# Maturing an antibody against a Gls24-family protein, one step at a time

The target is an Asp23/Gls24 family envelope stress response protein from Kineococcus, or perhaps one domain of it.

Target sequence: MSSETRSPGEDVLDLATAALRAHTESGWVVVRAEVLERVRRAFRPADPVLGRHGAGEFLLNGNVLVTELRPAVDAVPAASALAISCATDDEHRLRTVVVDVAAGFGAHLPSVGRAVRVAVLERLREVLGAAAPDGGSVLVDVHVADVRA

Starting antibody, VH and VL, each numbered sequentially from its own first residue: VH: DVQLQESGPSLVKPSQTLSLTCSVTGDSISSSYWSWIRKFPGNRLEYMGYVLFSGSTYYNPSLKSRISITRDTSKNQYYLDLNSVTTEDTATYYCANGGLRYWGQGTLVTVSA VL: DIVLTQSPATLSVTPGNSVSLSCRASQSVRKLLHWYQQKSHESPRLLIKAASTLVSGIPSRFSGSGSGTDFTLSINSVETEDFGMYFCQQYRTSLVTFGGGTKLEIK

In silico complex, binder last:
Amino acid sequence: MSSETRSPGEDVLDLATAALRAHTESGWVVVRAEVLERVRRAFRPADPVLGRHGAGEFLLNGNVLVTELRPAVDAVPAASALAISCATDDEHRLRTVVVDVAAGFGAHLPSVGRAVRVAVLERLREVLGAAAPDGGSVLVDVHVADVRA
Amino acid sequence: DVQLQESGPSLVKPSQTLSLTCSVTGDSISSSYWSWIRKFPGNRLEYMGYVLFSGSTYYNPSLKSRISITRDTSKNQYYLDLNSVTTEDTATYYCANGGLRYWGQGTLVTVSA
Amino acid sequence: DIVLTQSPATLSVTPGNSVSLSCRASQSVRKLLHWYQQKSHESPRLLIKAASTLVSGIPSRFSGSGSGTDFTLSINSVETEDFGMYFCQQYRTSLVTFGGGTKLEIK
């Protein structure tokens, strides 16, 4: 990839499209993992993220955005934020958010993932307003916390 | 039609804290973020930082040890505190919205013994 | 920090003539650059956003161009109300920075 016009968000969309066409469980798992890793690698926390509210457009520092999202994840029962990564386009529009979550002992992982996704989307709308991305743009990767004896 | 208005003292002594208020009308500070900028003699503009509606802040690294920006959403106001000022902090101070589209009229603060 | 260098520092022009003001960035800011006008005793007024987009309410004699590191504000047929200071401002990074300004004055 050598083009300056290709953003991390557009790379992610291309990978998701390929996964849909493949329709295999193995192919889908591999493409999803690649999407998650590309967003994690592309994230530059000091870079701005576009927001839009009634006073107009503004740019929010990426670290400040993560600071705003982390409490929303941590408020979900049995969930703790491990990392939050963002991919933006060339105009600083947020295209993809990857949320790495530790799930507590005994938690129902799909329910935790879904609740975290909802909570993050709600907070994104509050922080970024009309510039907040669609629900499909929030990807939650749930990690099981250590089980203690 | 957002309007911002700075208020505070026009003279501050060295080593004191410079404290300013920005009053916002025509929009609520319960969303977005709100900025302070200053203009030195000689027309150099410096972005100082912002406070997000949640209270989270971003500060110019050159000021981080001395600056505090806070807000009071019930009064629709946000504030600048700059500690340990010197004569080099003499400037016109502006408040502005996050996109720097709407600016207050500016207030000259002179730091002098 | 991204340094913005504006030139010339002062530009004298007879009303009716056209002028161009330069802003150079120390590293690429893509198109993430604004232009402001500030007249004496007034606050800055946003003229051009994103290098080339004219802000609603700004006269069409103002235009902006450029990308990367080199940017130009053009004023076609300068009017007497156009005299004052002009600043560029980048927003590629979270720490926004401003150019040193160009003073536009009557010749």

Every structure and binding outcome described here is the output of a structure prediction model, not a laboratory measurement.

## CDR-H1 and CDR-H2 on the target's strand and helix

The first step makes two replacements in VH, Y33F + F53V. VH Tyr33, in CDR-H1, lies against the target's Phe58, Leu59 and Leu60, and its side chain hydrogen-bonds to the backbone of Leu59. VH Phe53, in CDR-H2, rests on the target's Arg123, Glu126 and Val127. Binding of the binder after Y33F + F53V is predicted to be far worse than that of the running best, which stays as it was. The model no longer settles on a reliable placement, so there are no new contacts to read. One replacement removes a hydroxyl and the other an aromatic ring; either loss could matter, and the pair does not say which does.

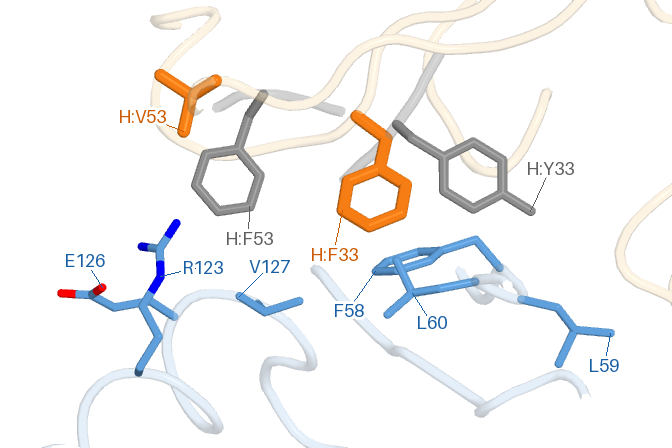
Close-up of VH Y33F + F53V, old side chains in gray and new ones in orange, with the target's Phe58, Leu59, Leu60, Arg123, Glu126 and Val127 in blue. Dashes in these pictures mark polar contacts in a single prediction; the text follows the consensus of the predictions, so the two can differ.

## CDR-L1 beside the target's acidic loop

The next step is a single replacement, VL L32F. VL Leu32, in CDR-L1, touches the target's His92. Predicted affinity after L32F stands roughly level with that of the running best, and the replacement is not carried forward. The new Phe32 reaches further, meeting the target's Asp90 and Glu91 as well as His92. A likely reason for the lack of gain is that the added neighbors are acidic and offer little to a greasy ring.

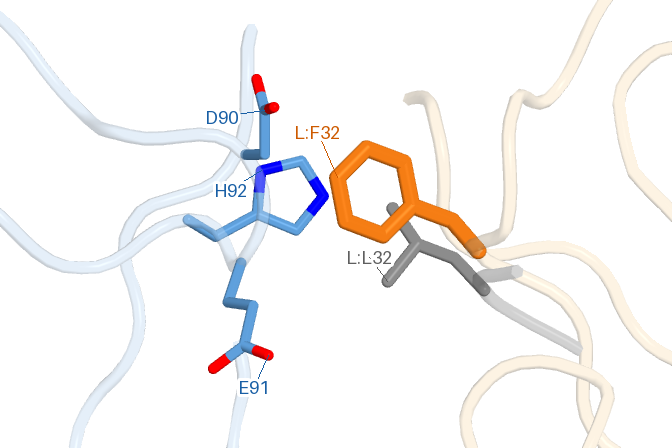
Close-up of VL L32F with the target's Asp90, Glu91 and His92.

## The core of CDR-H1 and CDR-H2

This step returns to CDR-H1 with VH W34L. VH Trp34 has no steady contact with the target. W34L, applied to this binder, is predicted to yield a far tighter binder of the target, and it joins the running best. Leu34 makes no steady contact either. Elsewhere, VL Arg30 now lies against the target's Asp90, and the backbone of VL Arg92 hydrogen-bonds to His92, while VH Ser31 lets go of His53 and VH Ser32 of Phe58. The effect is presumably indirect, but these contacts do not explain its size.

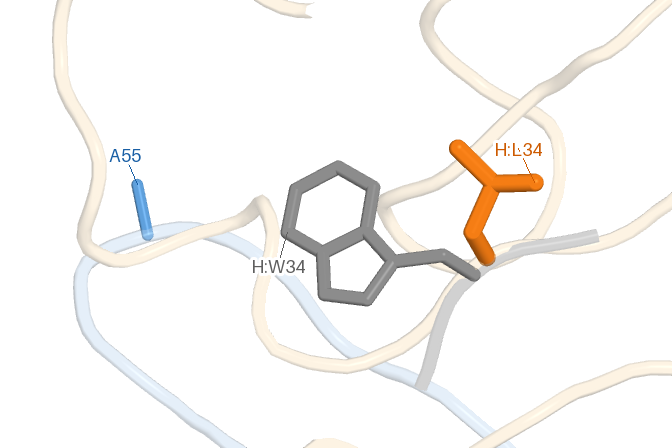
Close-up of VH W34L with the target's Ala55.

Next come two VH replacements together, Y33A + F53Y. In the running best, VH Tyr33 touches the target's Phe58 and Leu59 and keeps its side-chain hydrogen bond to the Leu59 backbone; VH Phe53 now touches only Val127. Y33A + F53Y seems, by prediction, to hurt binding badly, and the running best is unchanged. Again the model gives no dependable placement for either new residue. Alanine gives up most of the tyrosine's bulk, and the new tyrosine puts a polar group where a plain ring had been; the step cannot separate the two.

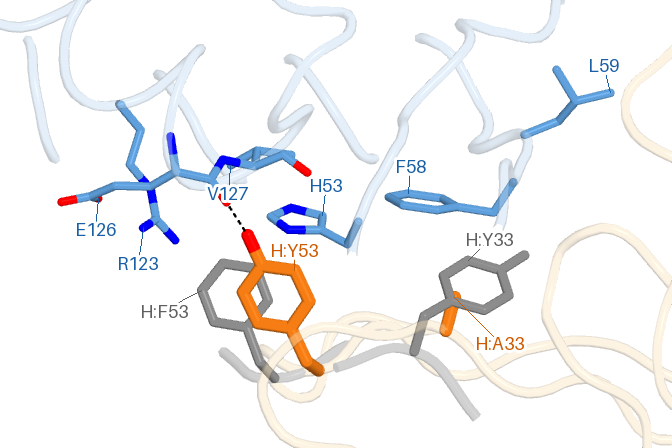
Close-up of VH Y33A + F53Y with the target's His53, Phe58, Leu59, Arg123, Glu126 and Val127.

VH F53L then tests position 53 alone. The phenylalanine it replaces sits against the target's Val127. In this model, F53L appears to leave the binder plainly worse at binding the target, so Phe53 stays. Leu53 holds no steady contact. Both side chains are greasy, so the likely difference is the breadth of the aromatic ring.

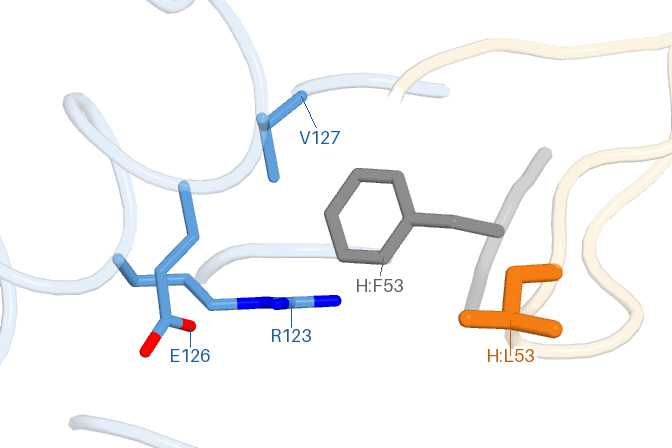
Close-up of VH F53L with the target's Arg123, Glu126 and Val127.

Another VH pair follows, Y33T + L52F. VH Tyr33 has the contacts already described, and VH Leu52, in CDR-H2, touches the target's Leu60 and Glu68. The design with Y33T + L52F is, by prediction, likely a better binder than the running best, and both replacements are carried forward. Thr33 keeps only Phe58 and loses the hydrogen bond to Leu59. Phe52 spreads over Phe58, Leu60, Glu68 and Val127, while VH Phe53 loses Val127. VH Ser31 and Ser32 regain their contacts with His53 and Phe58. The larger ring on a mostly greasy patch is a plausible source of the gain, though the pair is not separated.

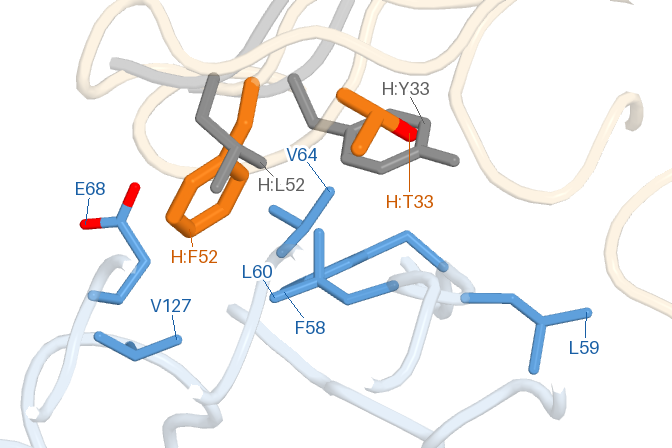
Close-up of VH Y33T + L52F with the target's Phe58, Leu59, Leu60, Val64, Glu68 and Val127.

## CDR-H2 and its neighbors

This step changes both chains: VH Y50V + VL S94G. VH Tyr50, in CDR-H2, rests on the target's Leu60 and its side chain hydrogen-bonds to the backbone of Asn61. VL Ser94, in CDR-L3, sits against Asn61 and hydrogen-bonds to it and to the backbone of Ala46. Binding of the binder after Y50V + S94G is predicted to be far worse than that of the running best, which is kept. No trustworthy placement emerges. Neither valine nor glycine has a side chain that can hydrogen-bond, so polar contacts around Asn61 are probably lost, but the blame cannot be divided.

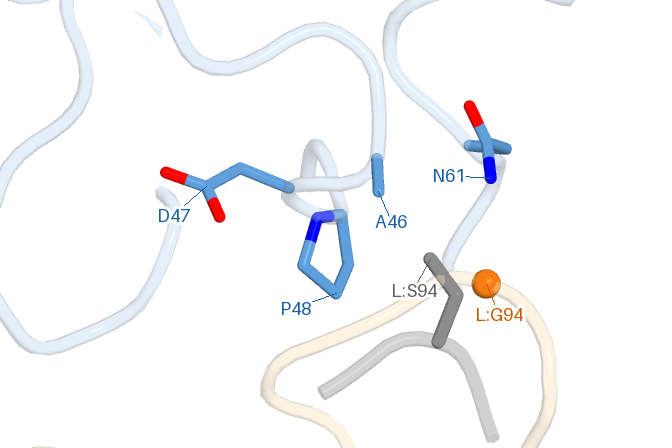
Close-up of VL S94G with the target's Ala46, Asp47, Pro48 and Asn61.

Two VH replacements come next, L34W + S54T. The first restores the original tryptophan at a position with no steady target contact. The second alters VH Ser54, in CDR-H2, which hydrogen-bonds to the target's Glu68. Predicted affinity after L34W + S54T stands above that of the running best, and both are carried forward. Thr54 keeps the hydrogen bond and also lies against Glu68; VH Phe53 now meets His53. The extra methyl group probably helps Thr54 fill space beside Glu68. Trp34 still makes no steady contact, and its share is unknown.

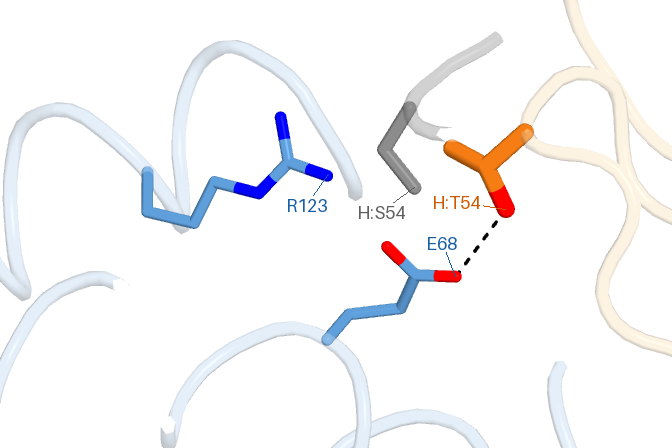
Close-up of VH S54T with the target's Glu68 and Arg123.

VH F53V now returns as a single replacement. VH Phe53 rests on the target's His53. F53V, applied to this binder, is predicted to yield a looser binder of the target, and it is dropped. Val53 has no steady contact, and the backbone hydrogen bond from VH Ser32 to His53 disappears, although VH Tyr50 gains a hydrogen bond to Asn61. Valine is probably too small to replace the ring.

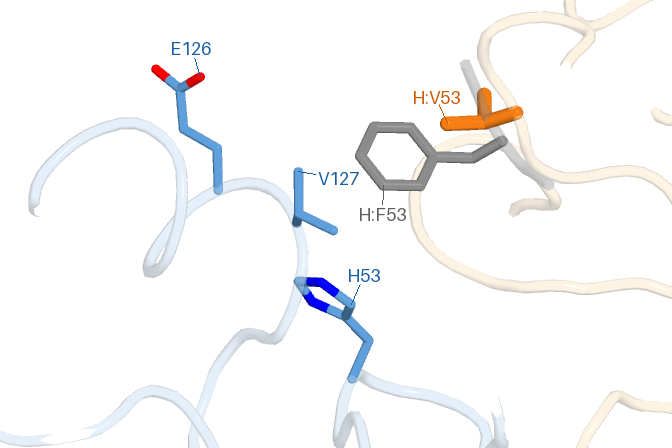
Close-up of VH F53V with the target's His53, Glu126 and Val127.

The next step pairs VH F52I + VL L32F. VH Phe52 covers the target's Phe58, Leu60, Glu68 and Val127; VL Leu32 touches His92. F52I + L32F seems, by prediction, to hurt binding, and neither is kept. Ile52 holds only Leu60 and Glu68, while VL Phe32 again touches Asp90, Glu91 and His92. Since L32F alone made little difference in an earlier background, the smaller side chain at VH 52 is the likelier cause, though not a proven one.

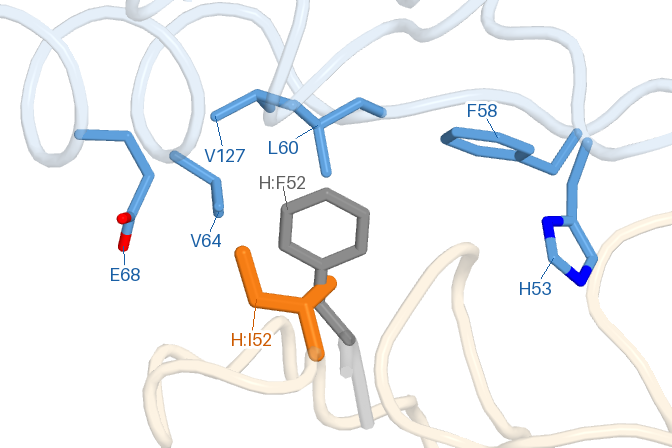
Close-up of VH F52I with the target's His53, Phe58, Leu60, Val64, Glu68 and Val127.

VH T54N is tried alone. VH Thr54 both hydrogen-bonds to the target's Glu68 and lies against it. In this model, T54N appears to leave the binder far worse at binding the target, so Thr54 remains. Asn54 keeps the hydrogen bond but not the close packing, and contacts from VH Ser32 and Phe53 to His53 and from VL Ser94 to Asn61 also weaken. Asparagine's bulkier polar group probably fits less well, but that alone hardly accounts for so large a drop.

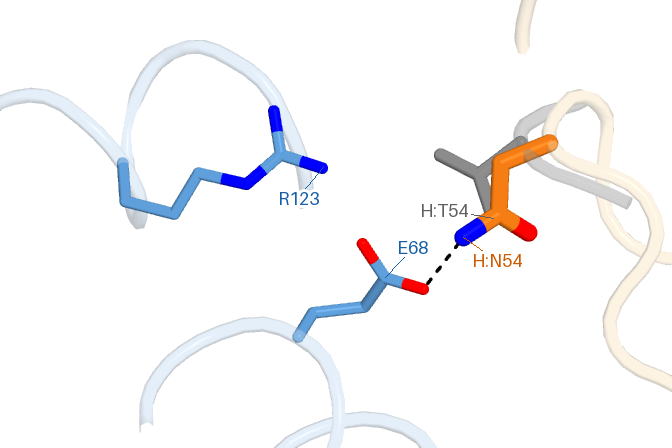
Close-up of VH T54N with the target's Glu68 and Arg123.

Two VH replacements follow, Y50A + F52R. VH Tyr50 contacts the target's Leu60 and the Asn61 backbone, and VH Phe52 has the broad contact described above. The design with Y50A + F52R is, by prediction, likely a far poorer binder than the running best, which stands. The model finds no reliable placement. Alanine is small, and arginine brings charge to a largely greasy patch; either could do the damage, even with the acidic Glu68 nearby.

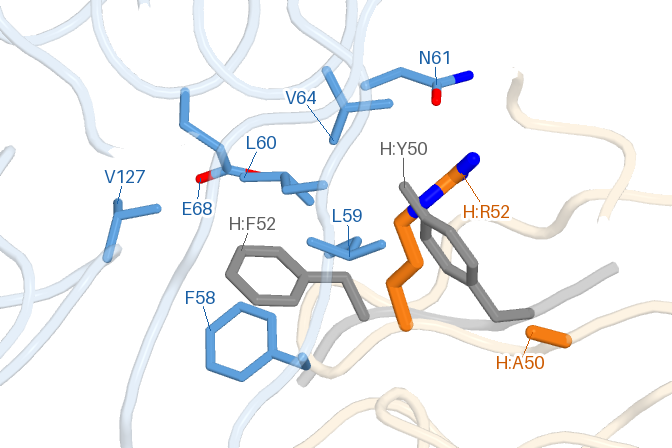
Close-up of VH Y50A + F52R with the target's Phe58, Leu59, Leu60, Asn61, Val64, Glu68 and Val127.

The next pair is VH F53A + VL S94A. VH Phe53 touches the target's His53, and VL Ser94 makes its contacts with Ala46 and Asn61. Binding of the binder after F53A + S94A is predicted to be worse than that of the running best, and neither replacement is kept. Ala53 has no steady contact; VL Ala94 still touches Asn61 but makes no hydrogen bonds. New hydrogen bonds from VH Thr33 to the Leu59 backbone and from VH Tyr50 to Asn61 do not make up the difference. Losing the ring at VH 53 probably contributes, as it did before.

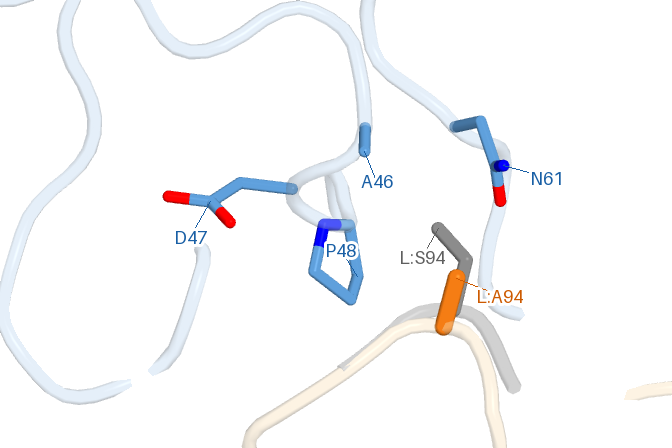
Close-up of VL S94A with the target's Ala46, Asp47, Pro48 and Asn61.

## CDR-H3, CDR-L3 and CDR-L1 at the edges

This step pairs VH G99A + VL R92Q. VH Gly99, in CDR-H3, forms a backbone-to-backbone hydrogen bond with the target's Glu57, and the backbone of VL Arg92, in CDR-L3, hydrogen-bonds to His92. Predicted affinity after G99A + R92Q stands about level with that of the running best, and neither is carried forward. Both hydrogen bonds survive, which is reasonable because neither depends on the side chain.

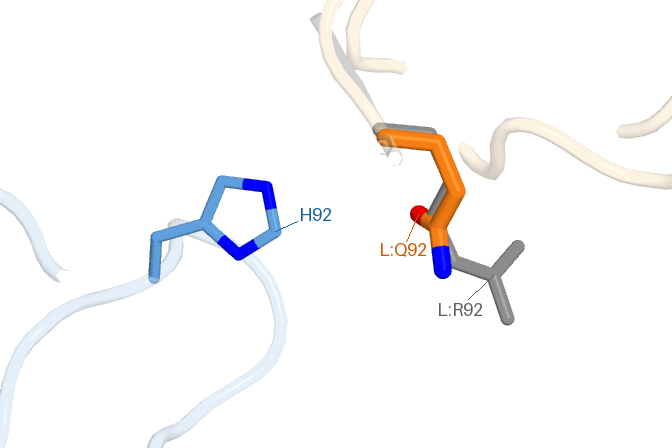
Close-up of VL R92Q with the target's His92.

VL R30Y is a single replacement in CDR-L1. VL Arg30 forms a salt bridge with the target's Asp90, lies against it, and hydrogen-bonds to its backbone. R30Y, applied to this binder, is predicted to yield a binder of the target about equivalent to the running best, and Arg30 is retained. Tyr30 still lies against Asp90 but loses the salt bridge and hydrogen bond. The tyrosine's ring may compensate for the lost charge.

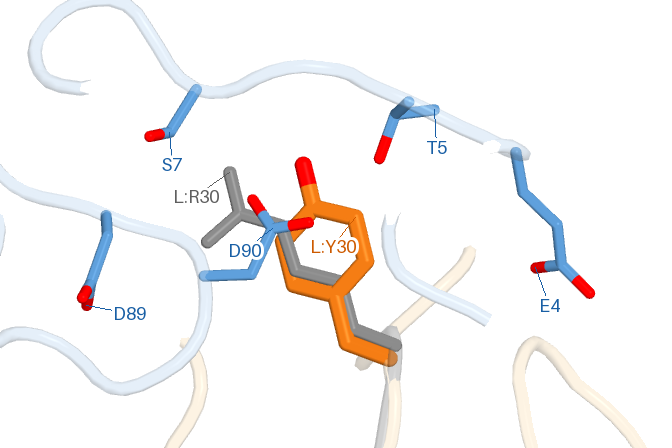
Close-up of VL R30Y with the target's Glu4, Thr5, Ser7, Asp89 and Asp90.

## The resulting antibody

The overall best is the design formed at L34W + S54T. It differs from the start by VH Y33T + L52F + S54T, with Trp34 back in place, and is predicted to bind far better than the start.

Best design, VH and VL: VH: DVQLQESGPSLVKPSQTLSLTCSVTGDSISSSTWSWIRKFPGNRLEYMGYVFFTGSTYYNPSLKSRISITRDTSKNQYYLDLNSVTTEDTATYYCANGGLRYWGQGTLVTVSA VL: DIVLTQSPATLSVTPGNSVSLSCRASQSVRKLLHWYQQKSHESPRLLIKAASTLVSGIPSRFSGSGSGTDFTLSINSVETEDFGMYFCQQYRTSLVTFGGGTKLEIK

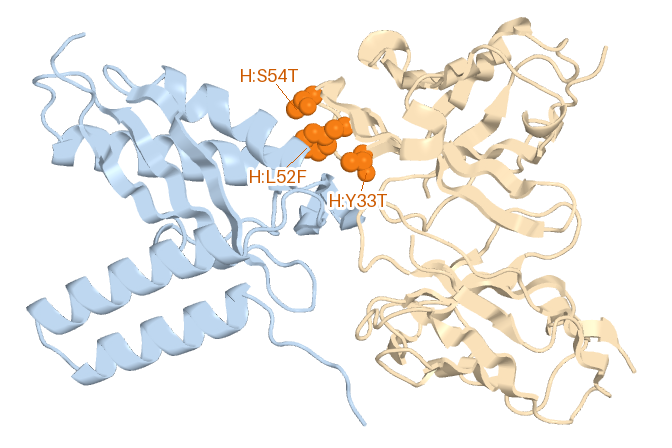
The whole complex, target in pale blue and binder in pale orange, with the side chains that differ from the start shown as orange spheres.

## What this target wants from a binder

The predictions favor a VH-led interface centered on CDR-H2. Position 53 gives the clearest lesson: keep phenylalanine. Leucine and valine are each worse alone, and the tyrosine and alanine versions also lose, though alongside other changes. At VH 52, a broad aromatic side chain suits the greasy surface around the target's Phe58, Leu60 and Val127; isoleucine and arginine both appear in losing pairs. At VH 54, threonine is favored beside Glu68, and asparagine is best avoided.

VH Tyr50 and VL Ser94 look worth keeping for their contacts around Asn61, but neither was tested alone. VH 33 accepts threonine in the best design, so tyrosine's hydrogen bond is not essential there. VH 34 remains unsettled, since leucine and tryptophan each arrive with a predicted gain.

The edges are more forgiving. VL 30 takes arginine or tyrosine, VL 32 takes leucine or phenylalanine, and the paired changes at VH 99 and VL 92 cost little. The predictions favor spending effort on the CDR-H2 center first, and avoiding small side chains at VH 53 or charge at VH 52.